# Shaping a minibinder for lipoate–protein ligase

How can a small protein cover an oily patch while also satisfying the charges around it? That is the problem posed by this site on a lipoate–protein ligase from Thermoprotei, where aromatic rings and a methionine lie among acidic and basic side chains and exposed strand backbone.

The target sequence is: MKVVVGEVKAQKGVIRTKIACMNKEWRIEFTGDFMVYPEEIVFQLEEELGGSPMTLDYYILKIQTILSKAELFGCTVDDFVSSFQKAFSEASRVCLEY

The starting binder, 79 residues long, is: NLKQQLQQLQAQMSKEQHEKIFQQMKEIMKELFDSPLSFKEVQKLAFKKFKEIFEANGLPAPSDELLNFMFYGRSEEDQ

The predicted pose of the binder on its target:
């Protein structure tokens, strides 16, 4: 299993996207110095982004669509997209065989 | 479990109370995130103020565990 991280600076600190890859399956986790209401929207996002790797455009649309249903504090949807893009770039390089 | 606890708390609120409390919580979060406080100080103070809002409306104050269930907030420093 390999793990890559992309992060950006948000209002109170960093927001991070972690991508773990194994057996050509990706798992995505968001962490950082922000809050989201309701909590299940982030878990839904993480679940829907996981699985076989997709195109960057696919992921960006999912992030924008799902987070439009939530209230964000200390970050923006663009912060999620930007942190994901950085992790995606690393995952595309590191997770080719995984 | 926490999902049942949330449902029980929500069942004690009228639709009008729920909306009022939710708007009050949003206003507090916005204010605290715009302050010079650190993220951990914001989270701690927000939960304290949320409990006070529930009590002021004659409702039981949610526990920290229930508030963490309602609001996503995972800092690497907390792990």
């Amino acid at each position: 299993m390999k793990v890559v991280v992309g992060e950006v600076k948000a209002q109170k600190g960093v927001i991070r996207t972690k991508i773990a890859c194994m057996n050509k399956e990706w798992r995505i986790e968001f962490t950082g110095d922000f809050m989201v209401y309701p909590e299940e929207i982030v878990f839904q996002l993480e679940e829907e982004l996981g699985g076989s790797p997709m195109t960057l455009d696919y992921y960006i649309l999912k992030i924008q669509t799902i987070l439009s249903k939530a209230e964000l504090f200390g970050c923006t949807v663009d912060d999620f997209v930007s942190s994901f893009q950085k992790a995606f770039s690393e995952a595309s390089r590191v997770c080719l065989e995984y | 479990n926490l999902k049942q606890q949330l449902q029980q708390l929500q069942a004690q609120m009228s639709k009008e109370q729920h909306e009022k409390i939710f708007q009050q919580m949003k206003e507090i979060m916005k204010e605290l995130f715009d302050s010079p406080l650190s993220f951990k100080e914001v989270q701690k103070l927000a939960f304290k103020k949320f409990k006070e809002i529930f009590e002021a409306n004659g409702l039981p104050a949610p526990s920290d565990e229930l508030l963490n269930f309602m609001f996503y907030g995972r800092s690497e420093e907390d792990q």

All structures and outcomes here come from a structural model, so they are plausible predictions that no experiment has checked. Each design is compared with the parent sequence, meaning the best one found so far.

## The loop beside the target's Lys12

What does L37V do to binding strength? It is predicted to leave it about the same, so the parent sequence stays. Leucine and valine in this binder loop both hydrogen-bond to the target's Lys12 through their backbone, which probably explains why a shorter side chain matters little.

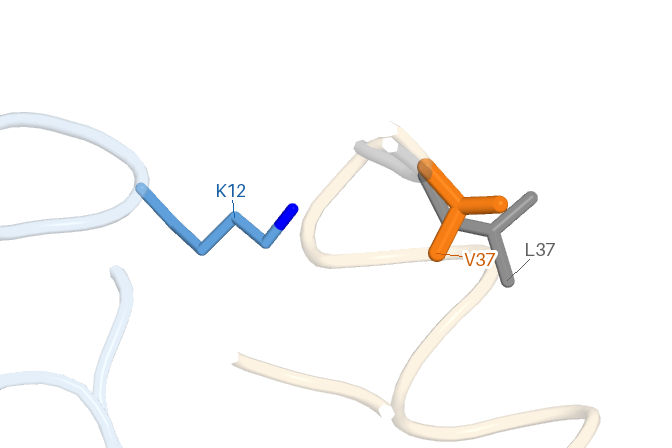
The L37V swap beside the target's Lys12, with the old side chain gray, the new one orange and target residues blue. Here and below, any dashes link polar atoms that lie close in one sampled model; some don't hold up in repeat predictions, and the text doesn't count them.

## The surface around the target's Phe34 and Met35

True or false: a design with F71Y and Y72K binds about as well as the parent sequence? False; it is predicted to bind worse. In the binder's fourth helix, Tyr71 keeps the target's Met35 but loses Tyr37. In the following loop, Tyr72 lay against the target's Phe34, Val36, Glu39, Val42 and Phe43 and hydrogen-bonded to the backbone of Phe30 and Val36, whereas lysine finds no lasting partner. Vacating that largely hydrophobic surface looks costly, though either swap could contribute.

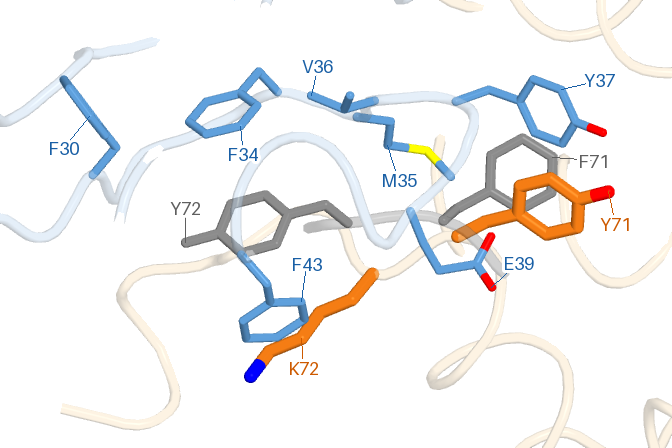
Y72K and F71Y, with target residues including Phe34, Met35, Tyr37 and Phe43.

Can F33N with Y72F out-bind the parent sequence? No, it falls short in the model. Phe33, in the binder's second helix, covers the target's Lys12, Phe34, Met35, Phe73 and Gly74, but the small, polar asparagine makes only backbone hydrogen bonds. The binder's Phe72 keeps most of tyrosine's packing and loses the bond to the target's Phe30. The larger loss of contact is at position 33, making it the likelier cause.

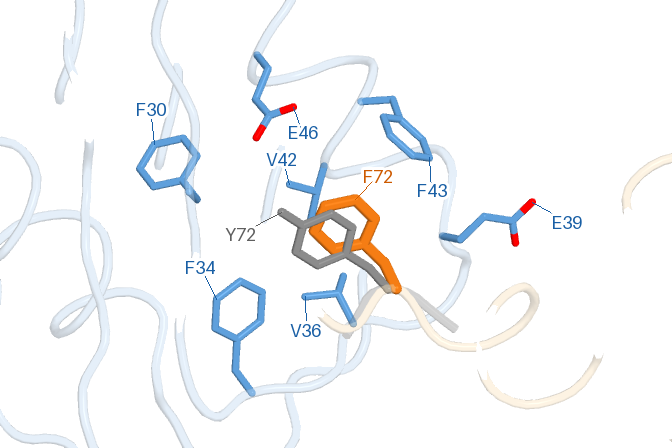
Y72F among target residues including Phe30, Phe34, Val36 and Phe43.

Does F39V affect binding? It seems to: predicted binding weakens. From the binder's third helix, Phe39 reaches the target's Asp33, Phe34 and Met35. Valine keeps Asp33 and picks up Lys12, but appears too short to cover the hydrophobic pair.

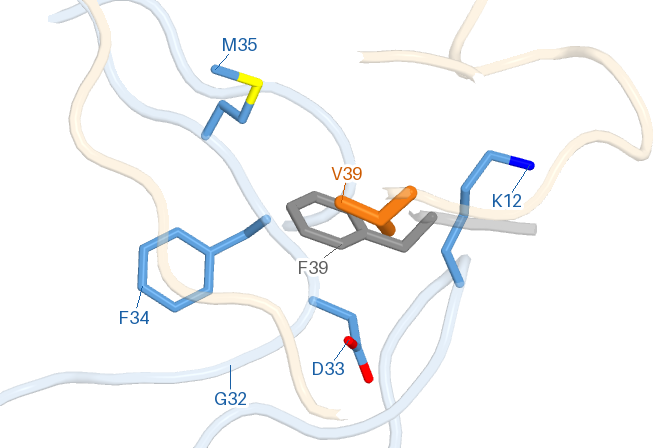
F39V near the target's Lys12, Asp33, Phe34 and Met35.

Would M29A, F69Y and Y72F together be worth keeping? Not especially; computed binding barely changes, and the parent sequence stands. The binder's Ala29 still touches the target's Met35 and Phe73. Its Tyr69 gains the target's Phe43, while Phe72 trades tyrosine's broad set of contacts for Met35 alone. Gains and losses may cancel.

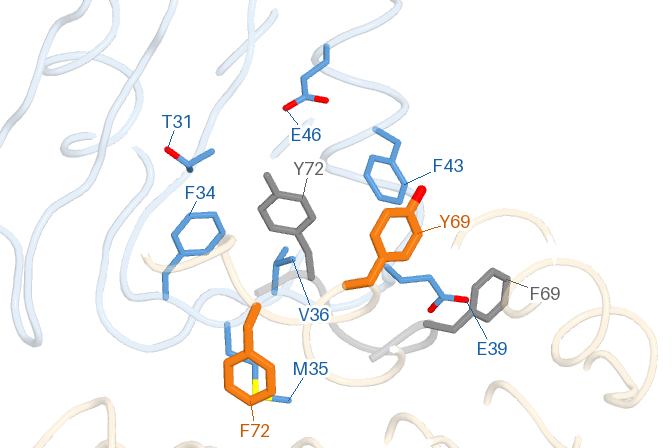
Y72F and F69Y, with target residues including Met35, Glu39 and Phe43.

Is a design with F33Y, D34A and N68Y an improvement? No, it is a predicted step backward. The binder's Tyr33 loses the target's Phe34 and Met35, perhaps because a hydroxyl fits poorly there. Alanine at binder position 34 cannot make aspartate's hydrogen bond to the target's Gln11, and Tyr68 finds no stable contact. The three effects cannot be separated.

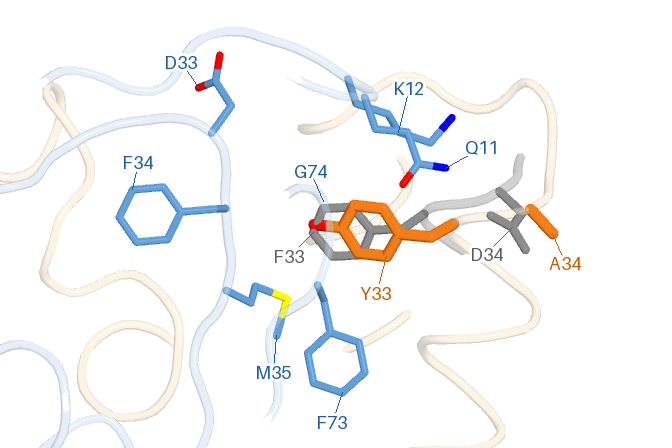
F33Y and D34A, with target residues including Gln11, Phe34, Met35 and Phe73.

What is the impact of V42K? Predicted binding drops sharply, and the model can no longer place the binder reliably. Val42, in the binder's third helix, only grazes the target's Lys12, so lost contacts cannot explain this. Lysine might repel that positive neighbour or disturb the binder's own packing.

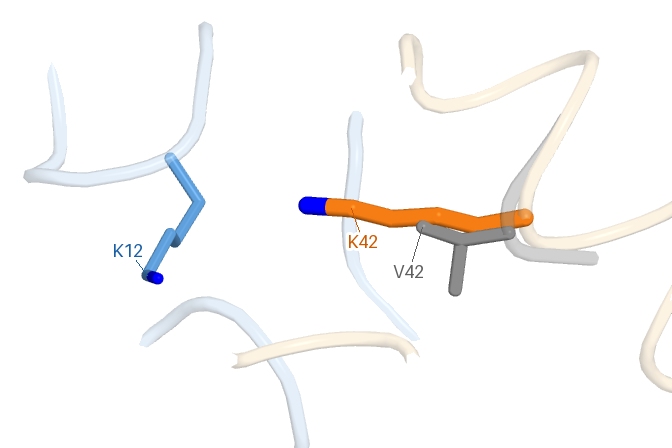
V42K beside the target's Lys12.

Is it true that F71R binds about as well as the parent sequence? No, it is expected to bind worse. The binder's Arg71 keeps the target's Met35 and gains a backbone hydrogen bond with Val36, but loses Tyr37, just as tyrosine did. A plain nonpolar ring seems better suited to spanning Met35 and Tyr37.

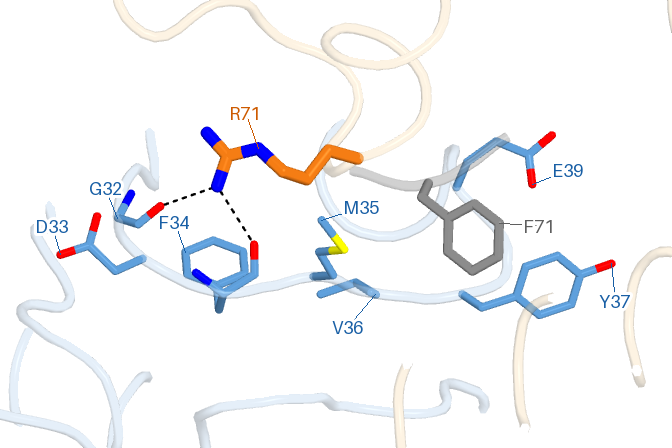
F71R near the target's Met35, Val36 and Tyr37.

## The target's helix and the edges of the patch

Can G73P out-bind the parent sequence? Yes, by prediction it can, and it is carried forward. Glycine in this binder loop only brushes the target's Phe34 and Met35, while proline rests against Val36, Glu39 and Phe43. Three hydrogen bonds from the binder's Met70 and Tyr72 disappear, so the added packing, perhaps with a stiffer loop, apparently outweighs them.

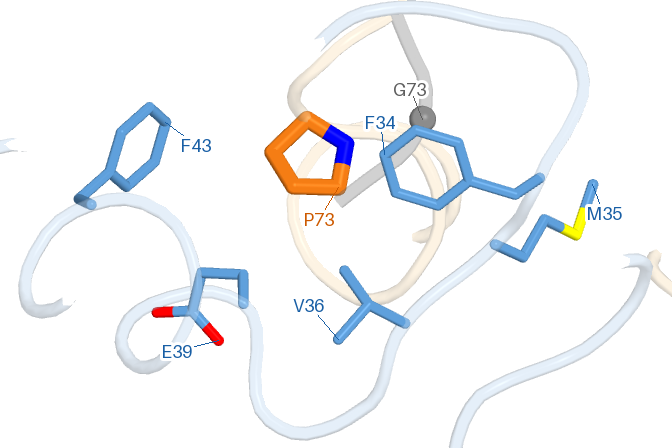
G73P with the target's Phe34, Met35, Val36, Glu39 and Phe43.

Do F22G, P36E and M70I together change binding? They seem to: modelled binding weakens greatly. Glycine strips away the binder ring that lay on the target's Tyr37 and Glu71, and the salt bridge from the binder's Lys26 to Glu71 also goes. Binder positions 36 and 70 hardly touch the target before or after. Glycine may also loosen the second helix, but no swap is tested alone.

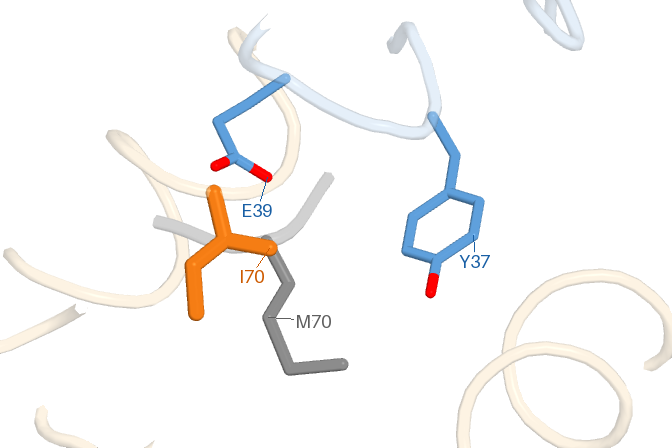
M70I near the target's Tyr37 and Glu39.

If F22I and F33M were adopted, would they be worth keeping? Yes, predicted binding improves, and both enter the parent sequence. The binder's Ile22 still meets the target's Tyr37, and Met33 preserves the contacts phenylalanine had in the parent, suggesting that a flexible hydrophobic chain can serve there. The gain may be indirect: the binder's Lys26 now reaches the target's Tyr37, and its Lys30 touches Phe73 and pairs with Glu71.

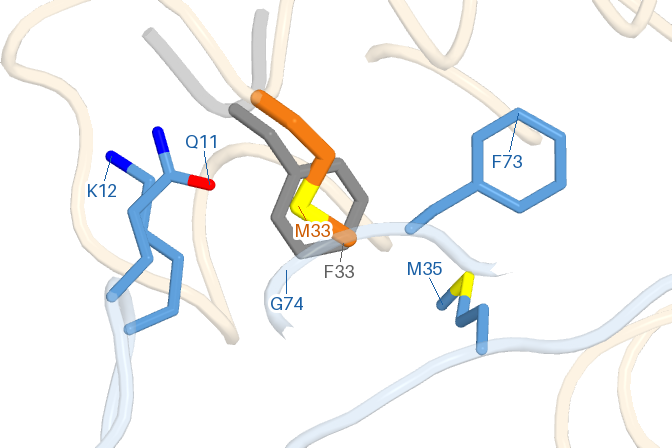
F33M with the target's Gln11, Lys12, Met35, Phe73 and Gly74.

## The binder's tail and the target's strands

Is the design with D34N, L59Q and R74K an improvement? No, the model ranks it a step backward. In the binder's tail, Arg74 forms salt bridges with the target's Glu29 and Glu46. Lysine here keeps only the Glu46 bridge, though it adds packing on Phe34 and Val42. Binder positions 34 and 59 make little or no contact either way, so the cause remains uncertain.

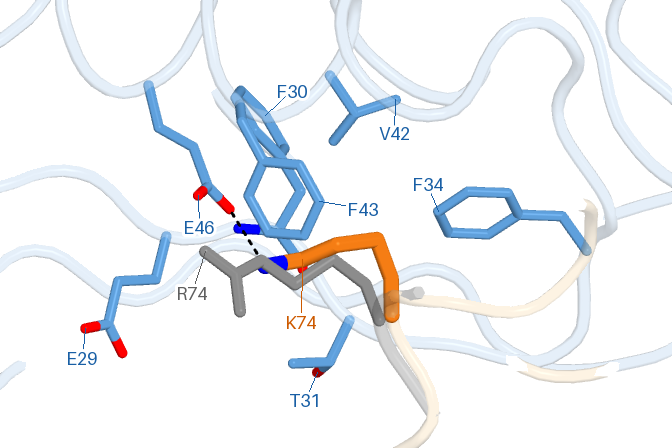
R74K among target residues including Glu29, Phe30, Phe34 and Glu46.

How do M33F, Y72F and R74K together affect binding strength? It is predicted to increase, and all three are kept. This time the binder's Lys74 bridges both of the target's glutamates, Glu29 and Glu46, so lysine itself need not have caused the previous decline. The binder's restored Phe33 adds the target's Phe34 to its contacts, and Phe72 covers Phe34 and Met35 just as tyrosine did.

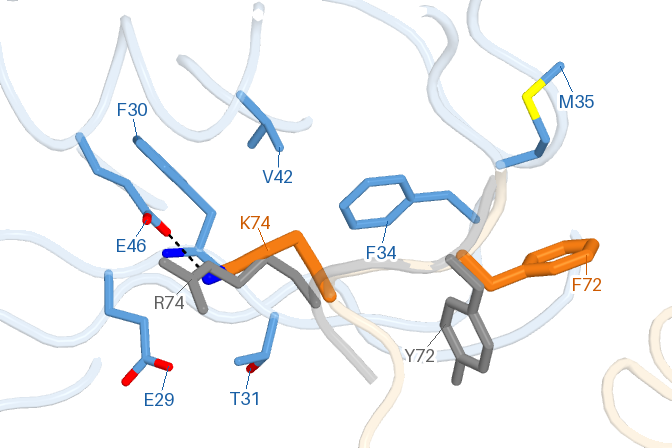
R74K and Y72F, with target residues including Glu29, Phe34, Met35 and Glu46.

True or false: L6I, K30L and K74H leave binding about equal? False; the design is predicted to bind far worse. The binder's His74 keeps a backbone bond with the target's Gly32 and some packing, but loses both salt bridges, as might be expected of a shorter, mostly neutral side chain. The binder's Leu30 also draws back from the target's Phe73, and Ile6 makes no lasting contact.

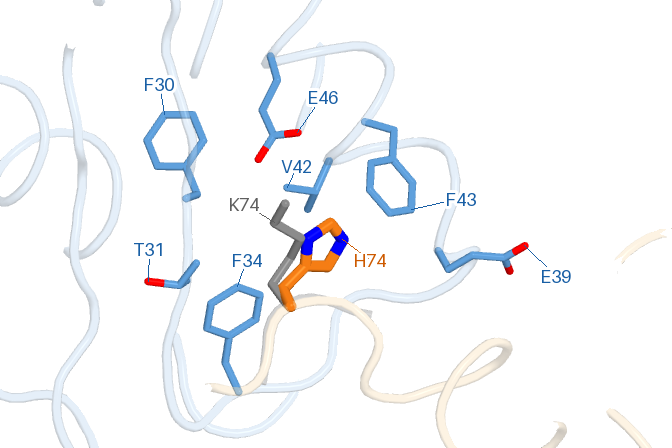
K74H with target residues including Phe34, Val42, Phe43 and Glu46.

Can H18F, K30Q, K74Q and E76Q out-bind the parent sequence? No, they fall far short in the model. Neither tail glutamine holds onto the target, so the binder loses the bridges from Lys74 to Glu29 and Glu46 and from Glu76 to Arg16. Phe18 cannot make histidine's hydrogen bond to the target's Tyr37, while Gln30 still touches the target's Phe73. Removing the tail's charges is the likeliest explanation.

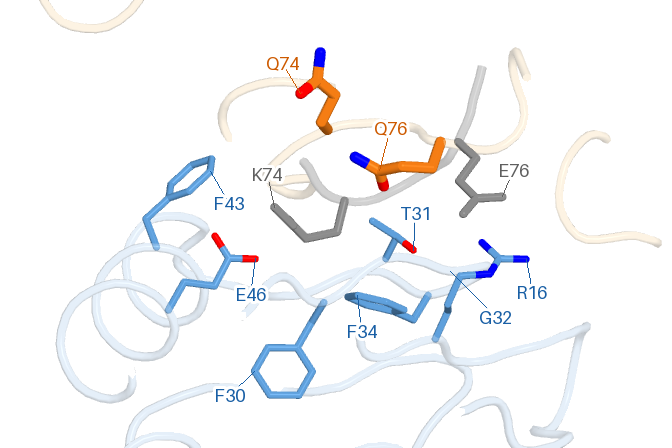
K74Q and E76Q, with target residues including Arg16, Thr31 and Glu46.

## The binder's helices, from the target's Phe34 to Tyr37

Do I22F, F33D and F39A alter binding? They appear to: computed binding weakens. The binder's Phe22 adds contact with the target's Glu71, but aspartate at binder position 33 gives up the target's Lys12, Phe34 and Met35, and Ala39 also loses Phe34. Two rings have left the hydrophobic patch, and a new salt bridge from the binder's Lys40 to the target's Asp33 apparently cannot compensate.

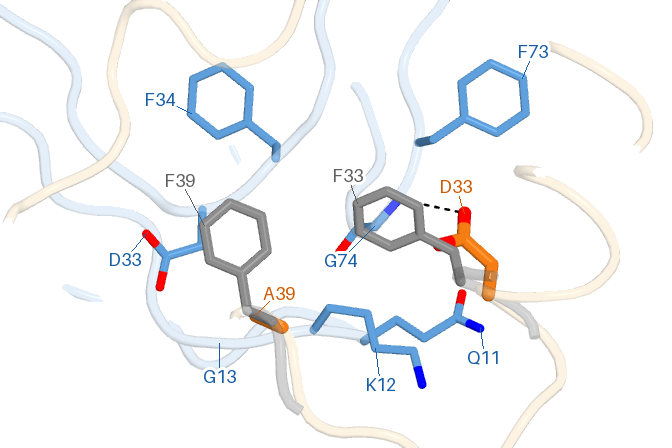
F33D and F39A, with target residues including Lys12, Asp33, Phe34 and Phe73.

Would L6A, Q10K and M25A be worth adopting? Yes, binding is predicted to improve, and they join the parent sequence. In the binder's first helix, Gln10 had no regular partner, but lysine lies against the target's Tyr37 and forms salt bridges with Glu39 and Glu40. Both alanines make little or no contact, so Lys10 is the probable, though unproven, source of the gain.

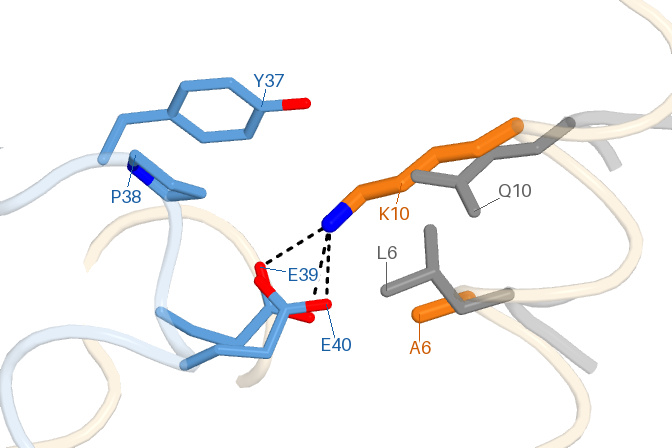
Q10K and L6A near the target's Tyr37, Pro38, Glu39 and Glu40.

Is a design with H18L, M29G, D34N and F69Y an improvement? Yes, a predicted improvement, and all four are kept. The binder's Leu18 and Asn34 lose hydrogen bonds to the target's Tyr37 and Gln11, respectively, and Gly29 nearly leaves Met35 and Phe73. Tyr69 meets the target's Glu39 and Phe43, as phenylalanine did. These contacts do not explain the gain, although the binder's Lys26, Lys30 and Phe50 now settle against the target's Tyr37, Phe73 and Met35, respectively.

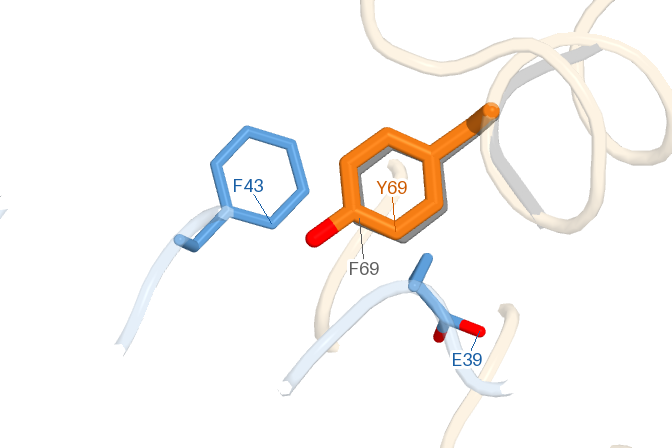
F69Y beside the target's Glu39 and Phe43.

## What this target asks of a binder

That design is the best overall, predicted to bind far better than the start and with a confidently modelled interface.

Its sequence is: NLKQQAQQLKAQMSKEQLEKIIQQAKEIGKELFNSPLSFKEVQKLAFKKFKEIFEANGLPAPSDELLNYMFFPKSEEDQ

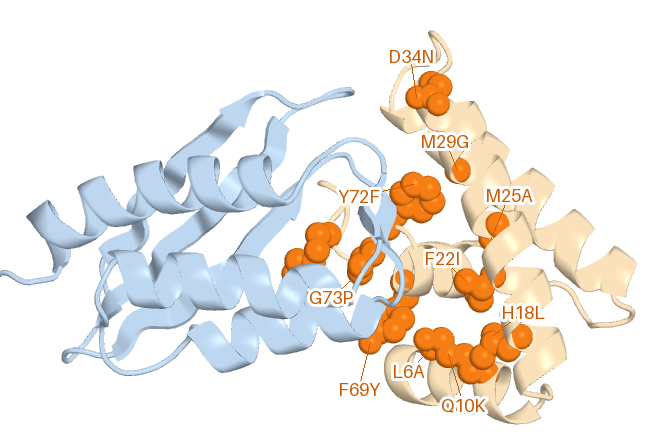
The final complex, with the target pale blue, the binder pale orange and side chains that differ from the start as orange spheres.

The predictions favor large hydrophobic side chains over the target's Phe34 and Met35: phenylalanine or methionine at binder position 33, phenylalanine at 39 and 71, and an aromatic ring at 72. They also favor proline at 73 against the target's Val36 and Phe43, and a hydrophobic residue at 22 against Tyr37.

Around that core, they favor complementary charges. Lysine or arginine at binder position 74 pairs with the target's Glu29 and Glu46. The binder's Glu76 pairs with the target's Arg16, its Lys10 with Glu39 and Glu40, and its Lys26 with Glu71.

They argue against polar residues at binder position 33, small ones at 39, arginine at 71, lysine at 42 and neutralizing the tail. Since most swaps come in groups, the clearest single lessons are to keep the binder's Phe39, Val42 and Phe71, and to place proline at 73.